A binder for this site on the RelE/StbE replicon stabilization toxin from a Candidatus Saccharibacteria bacterium faced a mixed chemical problem. The surface combined strand backbone, which offers hydrogen bonds, with hydrophobic side chains that favor burial and charged ones that need water or a partner. All structures and binding effects described here were computed, not measured.

The target sequence was: MKAKLVFTKKAQKELGRLDAQTRKRIAIKLQYYLEQEKPLEHARPLVHSSLGSFRFRVGHYRIAFDKEGSKYVVVSVIHRKNAYKK

The starting binder, a 125-residue nanobody, was: QVQLVESGGGSVQAGGSLRLSCAASGSTYTPQNLGWFRQAPGKEREGVAALLRLLRETYYANSVKGRFTVSLDNAKNTVYLQMNSLKPEDTALYYCAADLAVRDRLLRPESYAYWGQGTQVTVSA

Numbering ran sequentially along each chain, without an antibody scheme. Each mutant was built on the running best, initially the starting binder.

## T30V/A101L/R103Q

The binder's T30, in CDR1, made a backbone-to-backbone hydrogen bond with target F7 and touched Q12. In CDR3, A101 rested against target K4, and R103 lay near that like charge. Judged against the running best, this mutant's predicted hold was looser.

V30 kept its contacts and added target K9, L101 still touched K4, and Q103 had no steady partner. Binder V102, however, lost its backbone bond and packing with target L5, a loss that may have outweighed any relief of repulsion.

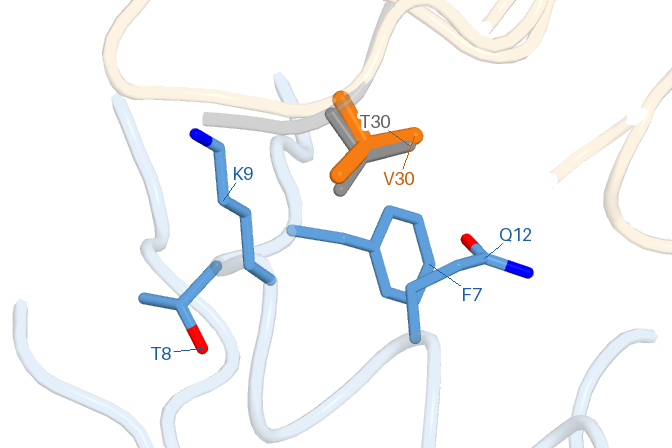
T30V beside target F7, T8, K9 and Q12, with the old side chain gray, the new one orange and target residues blue. Only one of the repeated predictions is pictured each time, with dashes for its possible hydrogen bonds; the discussion ignores those that don't recur across predictions.

## T30A/R56P

These mutations replaced binder T30, which engaged target F7 and Q12, and R56 in CDR2, which lay against the like-charged target R23. The result was predicted to bind about as tightly as the running best and was not kept.

A30 preserved both contacts, suggesting that the threonine hydroxyl was dispensable. P56 made no steady contact, and binder Y29 lost a hydrogen bond to target E68.

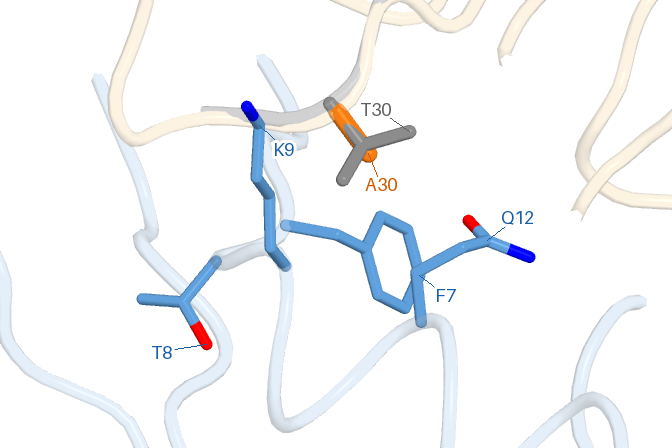
T30A with target F7, T8, K9 and Q12.

## A101L

Binder A101, which touched target K4, was now changed alone. A101L weakened predicted binding.

No reliable bound arrangement emerged. Leucine may have been too bulky next to binder V102, whose backbone paired with the target strand, which would also fit the first mutant.

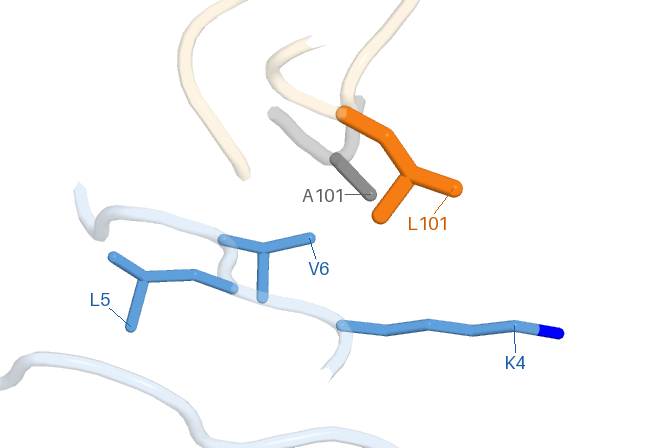
A101L near target K4, L5 and V6.

## T28V/R53I

Binder T28 only grazed target T8 and K9, while R53 leaned on Q12. With T28V/R53I swapped in, the nanobody was predicted to be a weaker binder.

Its placement was uncertain. Both mutations put hydrocarbon beside polar target residues, a possible mismatch, but their effects could not be separated.

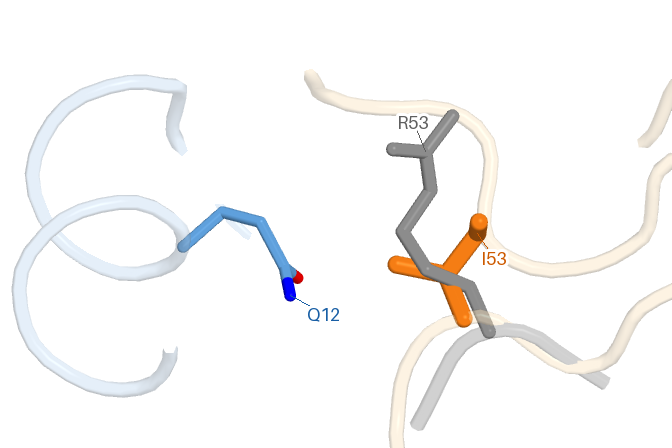
R53I beside target Q12.

## Y29W/R56M

Binder Y29 covered target V6, F7, T8 and V73 and hydrogen-bonded to E68, while R56 lay against R23. The modelled interaction suffered greatly.

The mutant had no dependable position on the target. Tryptophan's larger ring may have fitted poorly over the strands, although it was not tested alone.

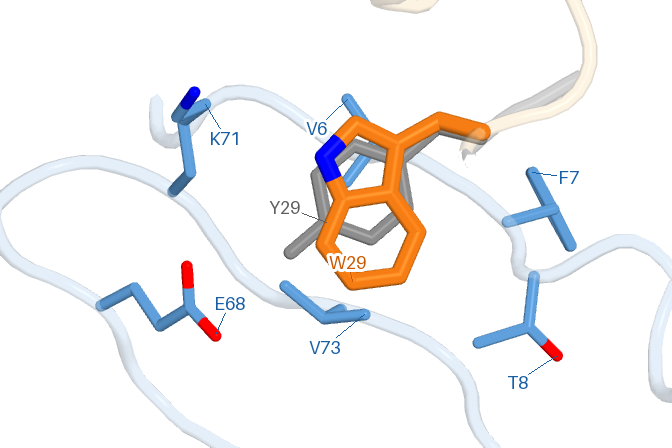
Y29W among target V6, F7, T8, E68, K71 and V73.

## D104K

Binder D104, in CDR3, had no steady target contact. D104K was worth a look because it improved predicted binding, and it became the running best.

K104 formed a salt bridge with E35 on a target helix. Lysine offered both greater reach and the complementary charge, which probably explained the gain.

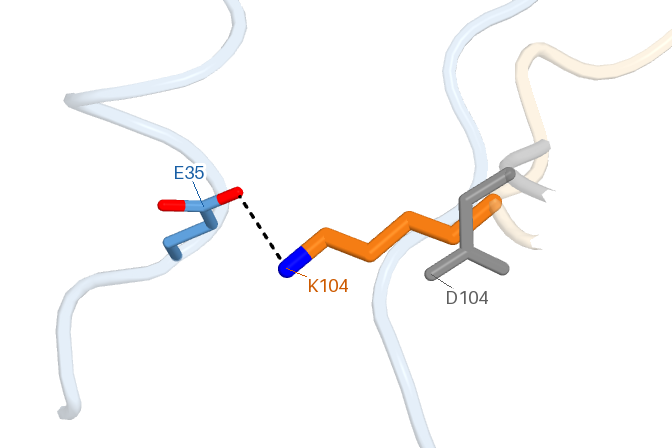
D104K with target E35.

## T30S/L54A

Binder T30 engaged target F7 and Q12, and L54 nestled against F7, A27 and Q31. Compared with the running best, the mutant's computed grip was far looser.

No trustworthy complex was obtained. Since alanine had been tolerated at position 30, the likelier cause was the loss of leucine's hydrophobic packing between target strand and helix.

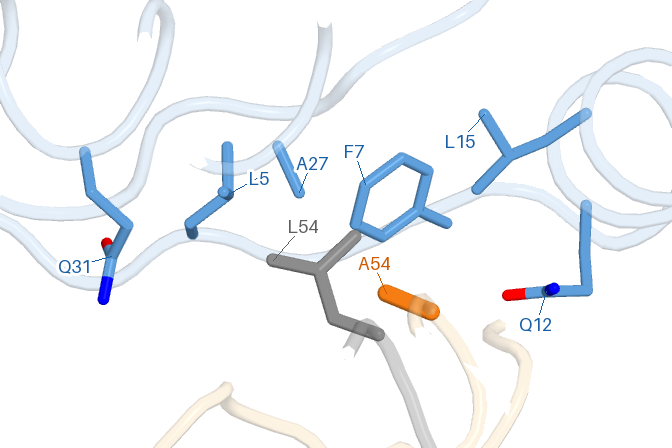
L54A amid target L5, F7, Q12, L15, A27 and Q31.

## Y29L/R53N/E57D

Binder Y29 lay over target V6, F7, T8 and V73, R53 touched Q12, and E57 had no steady partner. The resulting nanobody was predicted to bind more tightly and became the running best.

L29 retained V6 and T8, N53 hydrogen-bonded to Q12, and D57 remained unpaired. Matching amide to amide may have helped, as might removing a positive charge near a basic surface, but no mutation could be credited individually.

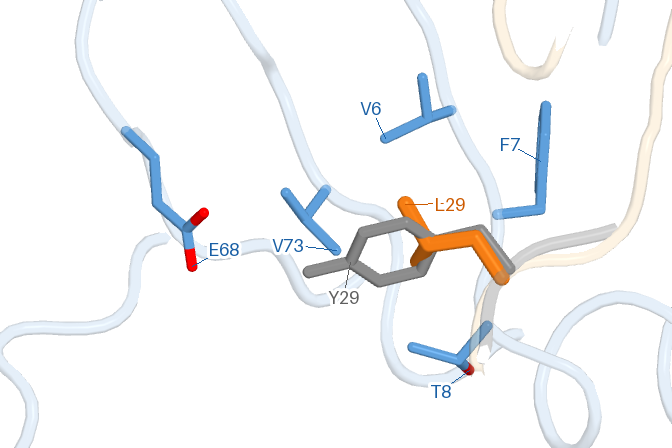
Y29L with target V6, F7, T8, E68 and V73.

## R56W/A101M

Binder R56 sat against target R23, and A101 against K4. Together, R56W and A101M sharply weakened predicted binding.

W56 touched target G16 and R23, while M101 reached K4 and V6. The added contacts did not explain the loss, though it echoed the earlier trouble with enlarging position 101.

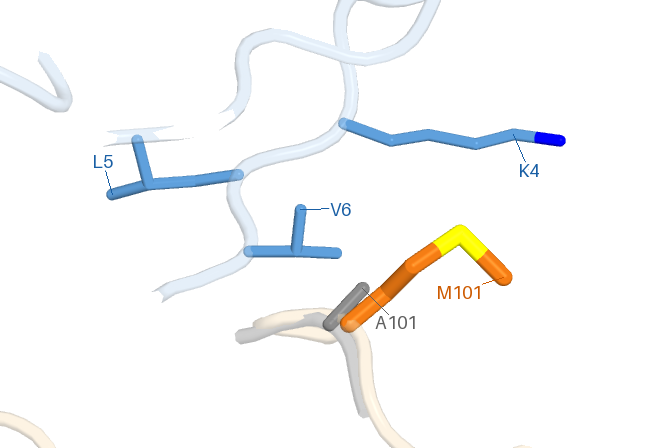
A101M beside target K4, L5 and V6.

## L29P/N53Q/A101V

Binder L29 contacted target V6 and T8, N53 hydrogen-bonded to Q12, and A101 touched K4. Swapping in all three mutations gave a much weaker binder in the prediction.

The binding geometry was unresolved. Proline could have distorted the backbone beside T30, glutamine could have misplaced the amide, or valine could have crowded the target strand.

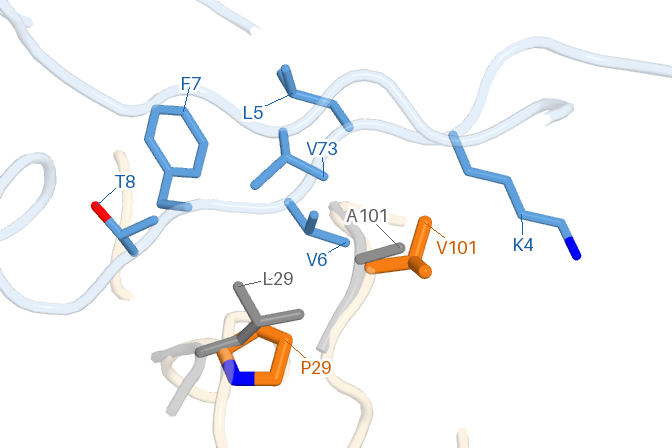
L29P and A101V with target K4, L5, V6, F7, T8 and V73.

## L54I/A101M

Binder L54 rested on target F7 and A27, and A101 on K4. The predicted interaction suffered badly.

I54 added target L15, and M101 added V6. Binder T30 gained hydrogen bonds to the backbone of target T8 and K9, and N53 settled against Q12. However, binder L55 left target A27, and V102 lost its packing on L5. A101M, shared with another heavy loss, was the main suspect, so isoleucine's own effect stayed unclear.

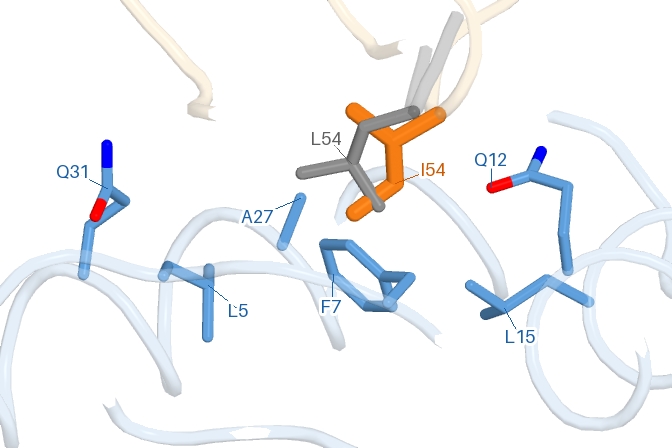
L54I among target L5, F7, Q12, L15, A27 and Q31.

## T28N/L100K

Both binder residues were peripheral, with T28 skimming target T8 and K9 and L100 skimming L5 and V6. The pair merited a look because it greatly impaired predicted binding.

N28 gained a backbone-to-backbone hydrogen bond with K9, and K100 stayed marginal, so the contacts did not account for the result. Leucine may have supported the shape of CDR3.

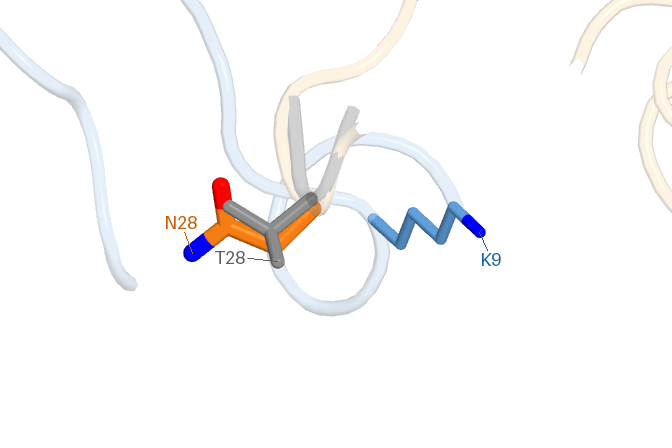
T28N beside target K9.

## T30M

Binder T30, bonded to the backbone of target F7 and touching Q12, was changed alone. The mutant's predicted hold was neither clearly firmer nor looser, and the running best stood.

M30 kept both contacts and also reached target K9. As with alanine, the backbone bond seemed to matter more than side-chain identity.

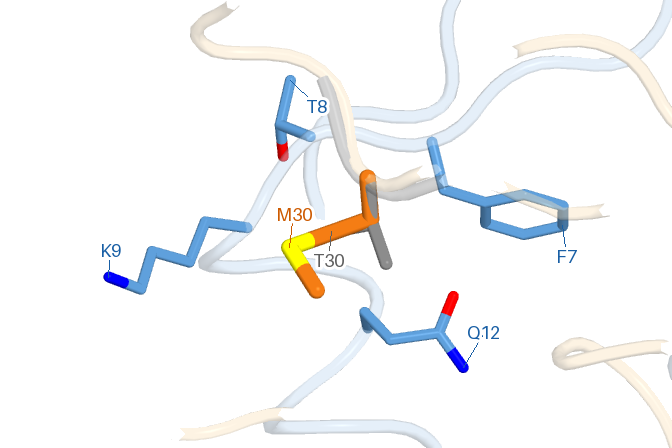
T30M with target F7, T8, K9 and Q12.

## T30W/L54Y/V102I

Binder T30 and V102 paired with the backbone of target F7 and L5, respectively, while L54 packed against F7 and A27. This mutant was predicted to bind far more loosely than the running best.

It could not be placed with confidence. Enlarging three central residues together may have kept the backbones from approaching closely.

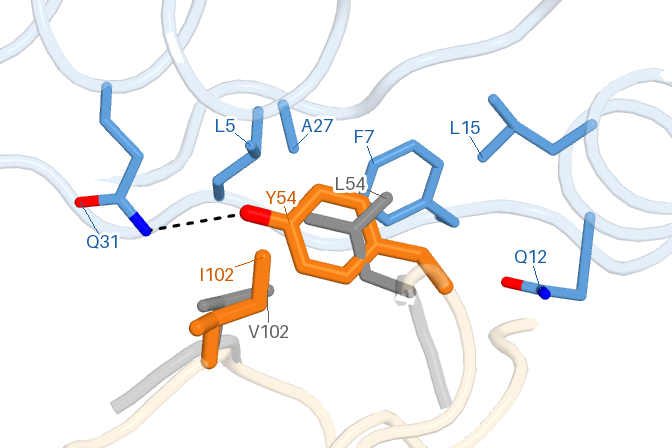
L54Y and V102I near target L5, F7, Q12, L15, A27 and Q31.

## L29D/T30E

Binder L29 touched target V6 and T8, and T30 engaged F7 and Q12. Introducing these two acids greatly weakened predicted binding.

E30 kept its contacts and formed a salt bridge with target K9, while D29 retained only V6. The cost of stripping water from a carboxylate beside valine may have exceeded the bridge's benefit.

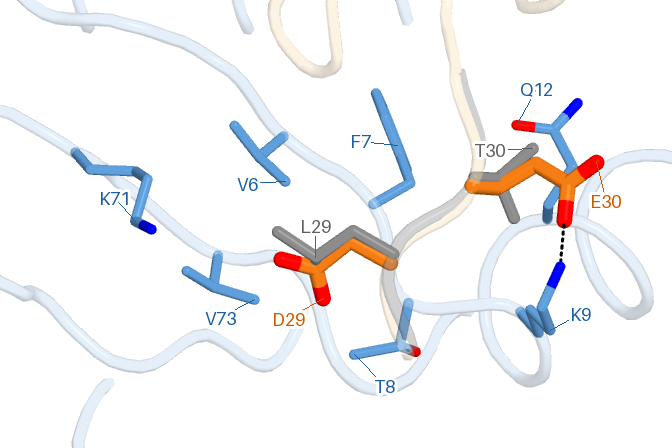
L29D and T30E with target V6, F7, T8, K9, Q12, K71 and V73.

## L55T/R56M

Binder L55 lay on target K24 and A27, and R56 against R23. With L55T/R56M swapped in, the nanobody was predicted to be a stronger binder and became the running best.

Both new side chains only brushed the helix, but the binder gained hydrogen bonds involving backbone, from N53 to target Q12 and R23 and from L54 to R23. Less bulk and less repulsion may have let CDR2 settle. Removing R56 had not sufficed in earlier combinations, and neither mutation was isolated. R56M's presence here did make Y29W the likelier cause of that earlier loss.

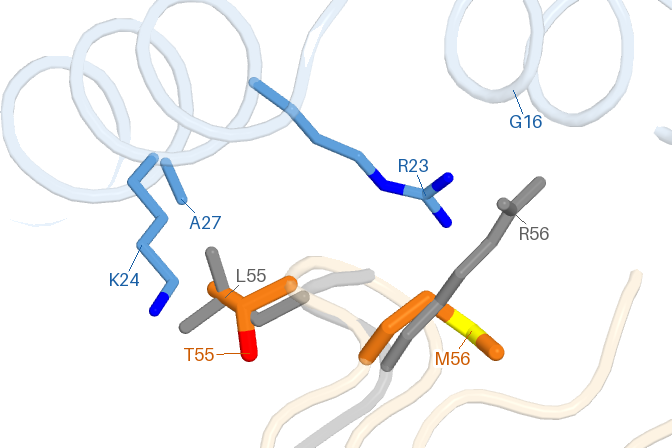
L55T and R56M beside target G16, R23, K24 and A27.

## The final design

The overall best carried Y29L/R53N/L55T/R56M/E57D/D104K and was predicted to bind far better than the start. In its confidently modelled interface, binder D57 also formed a salt bridge with target K24.

Its sequence was: QVQLVESGGGSVQAGGSLRLSCAASGSTLTPQNLGWFRQAPGKEREGVAALLNLTMDTYYANSVKGRFTVSLDNAKNTVYLQMNSLKPEDTALYYCAADLAVRKRLLRPESYAYWGQGTQVTVSA

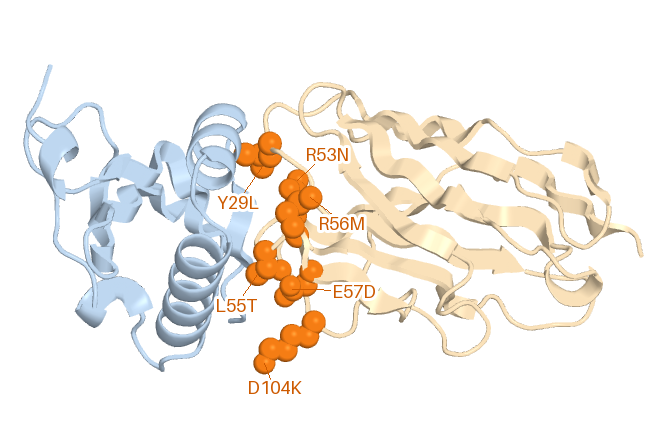
The whole final complex, with the target pale blue, the binder pale orange and side chains that differ from the start as orange spheres.

## What the target wanted

The predictions favored backbone pairing of binder positions 30 and 102 with target F7 and L5. Position 30 accepted threonine, alanine or methionine, while the best designs kept valine at 102 and a small alanine at 101. Leucines at 29 and 54 supplied hydrophobic packing, and the amides of Q32 and N53 met target Q12.

Around this core, the predictions favored lysine at 104 for target E35, most directly, and a combination of aspartate at 57 for K24 with uncharged T55 and M56 near R23. They argued against enlarging position 101 and, less conclusively, against tryptophan, proline or aspartate at 29, replacing L54, or putting lysine at 100. Extra contacts alone did not ensure better predicted binding.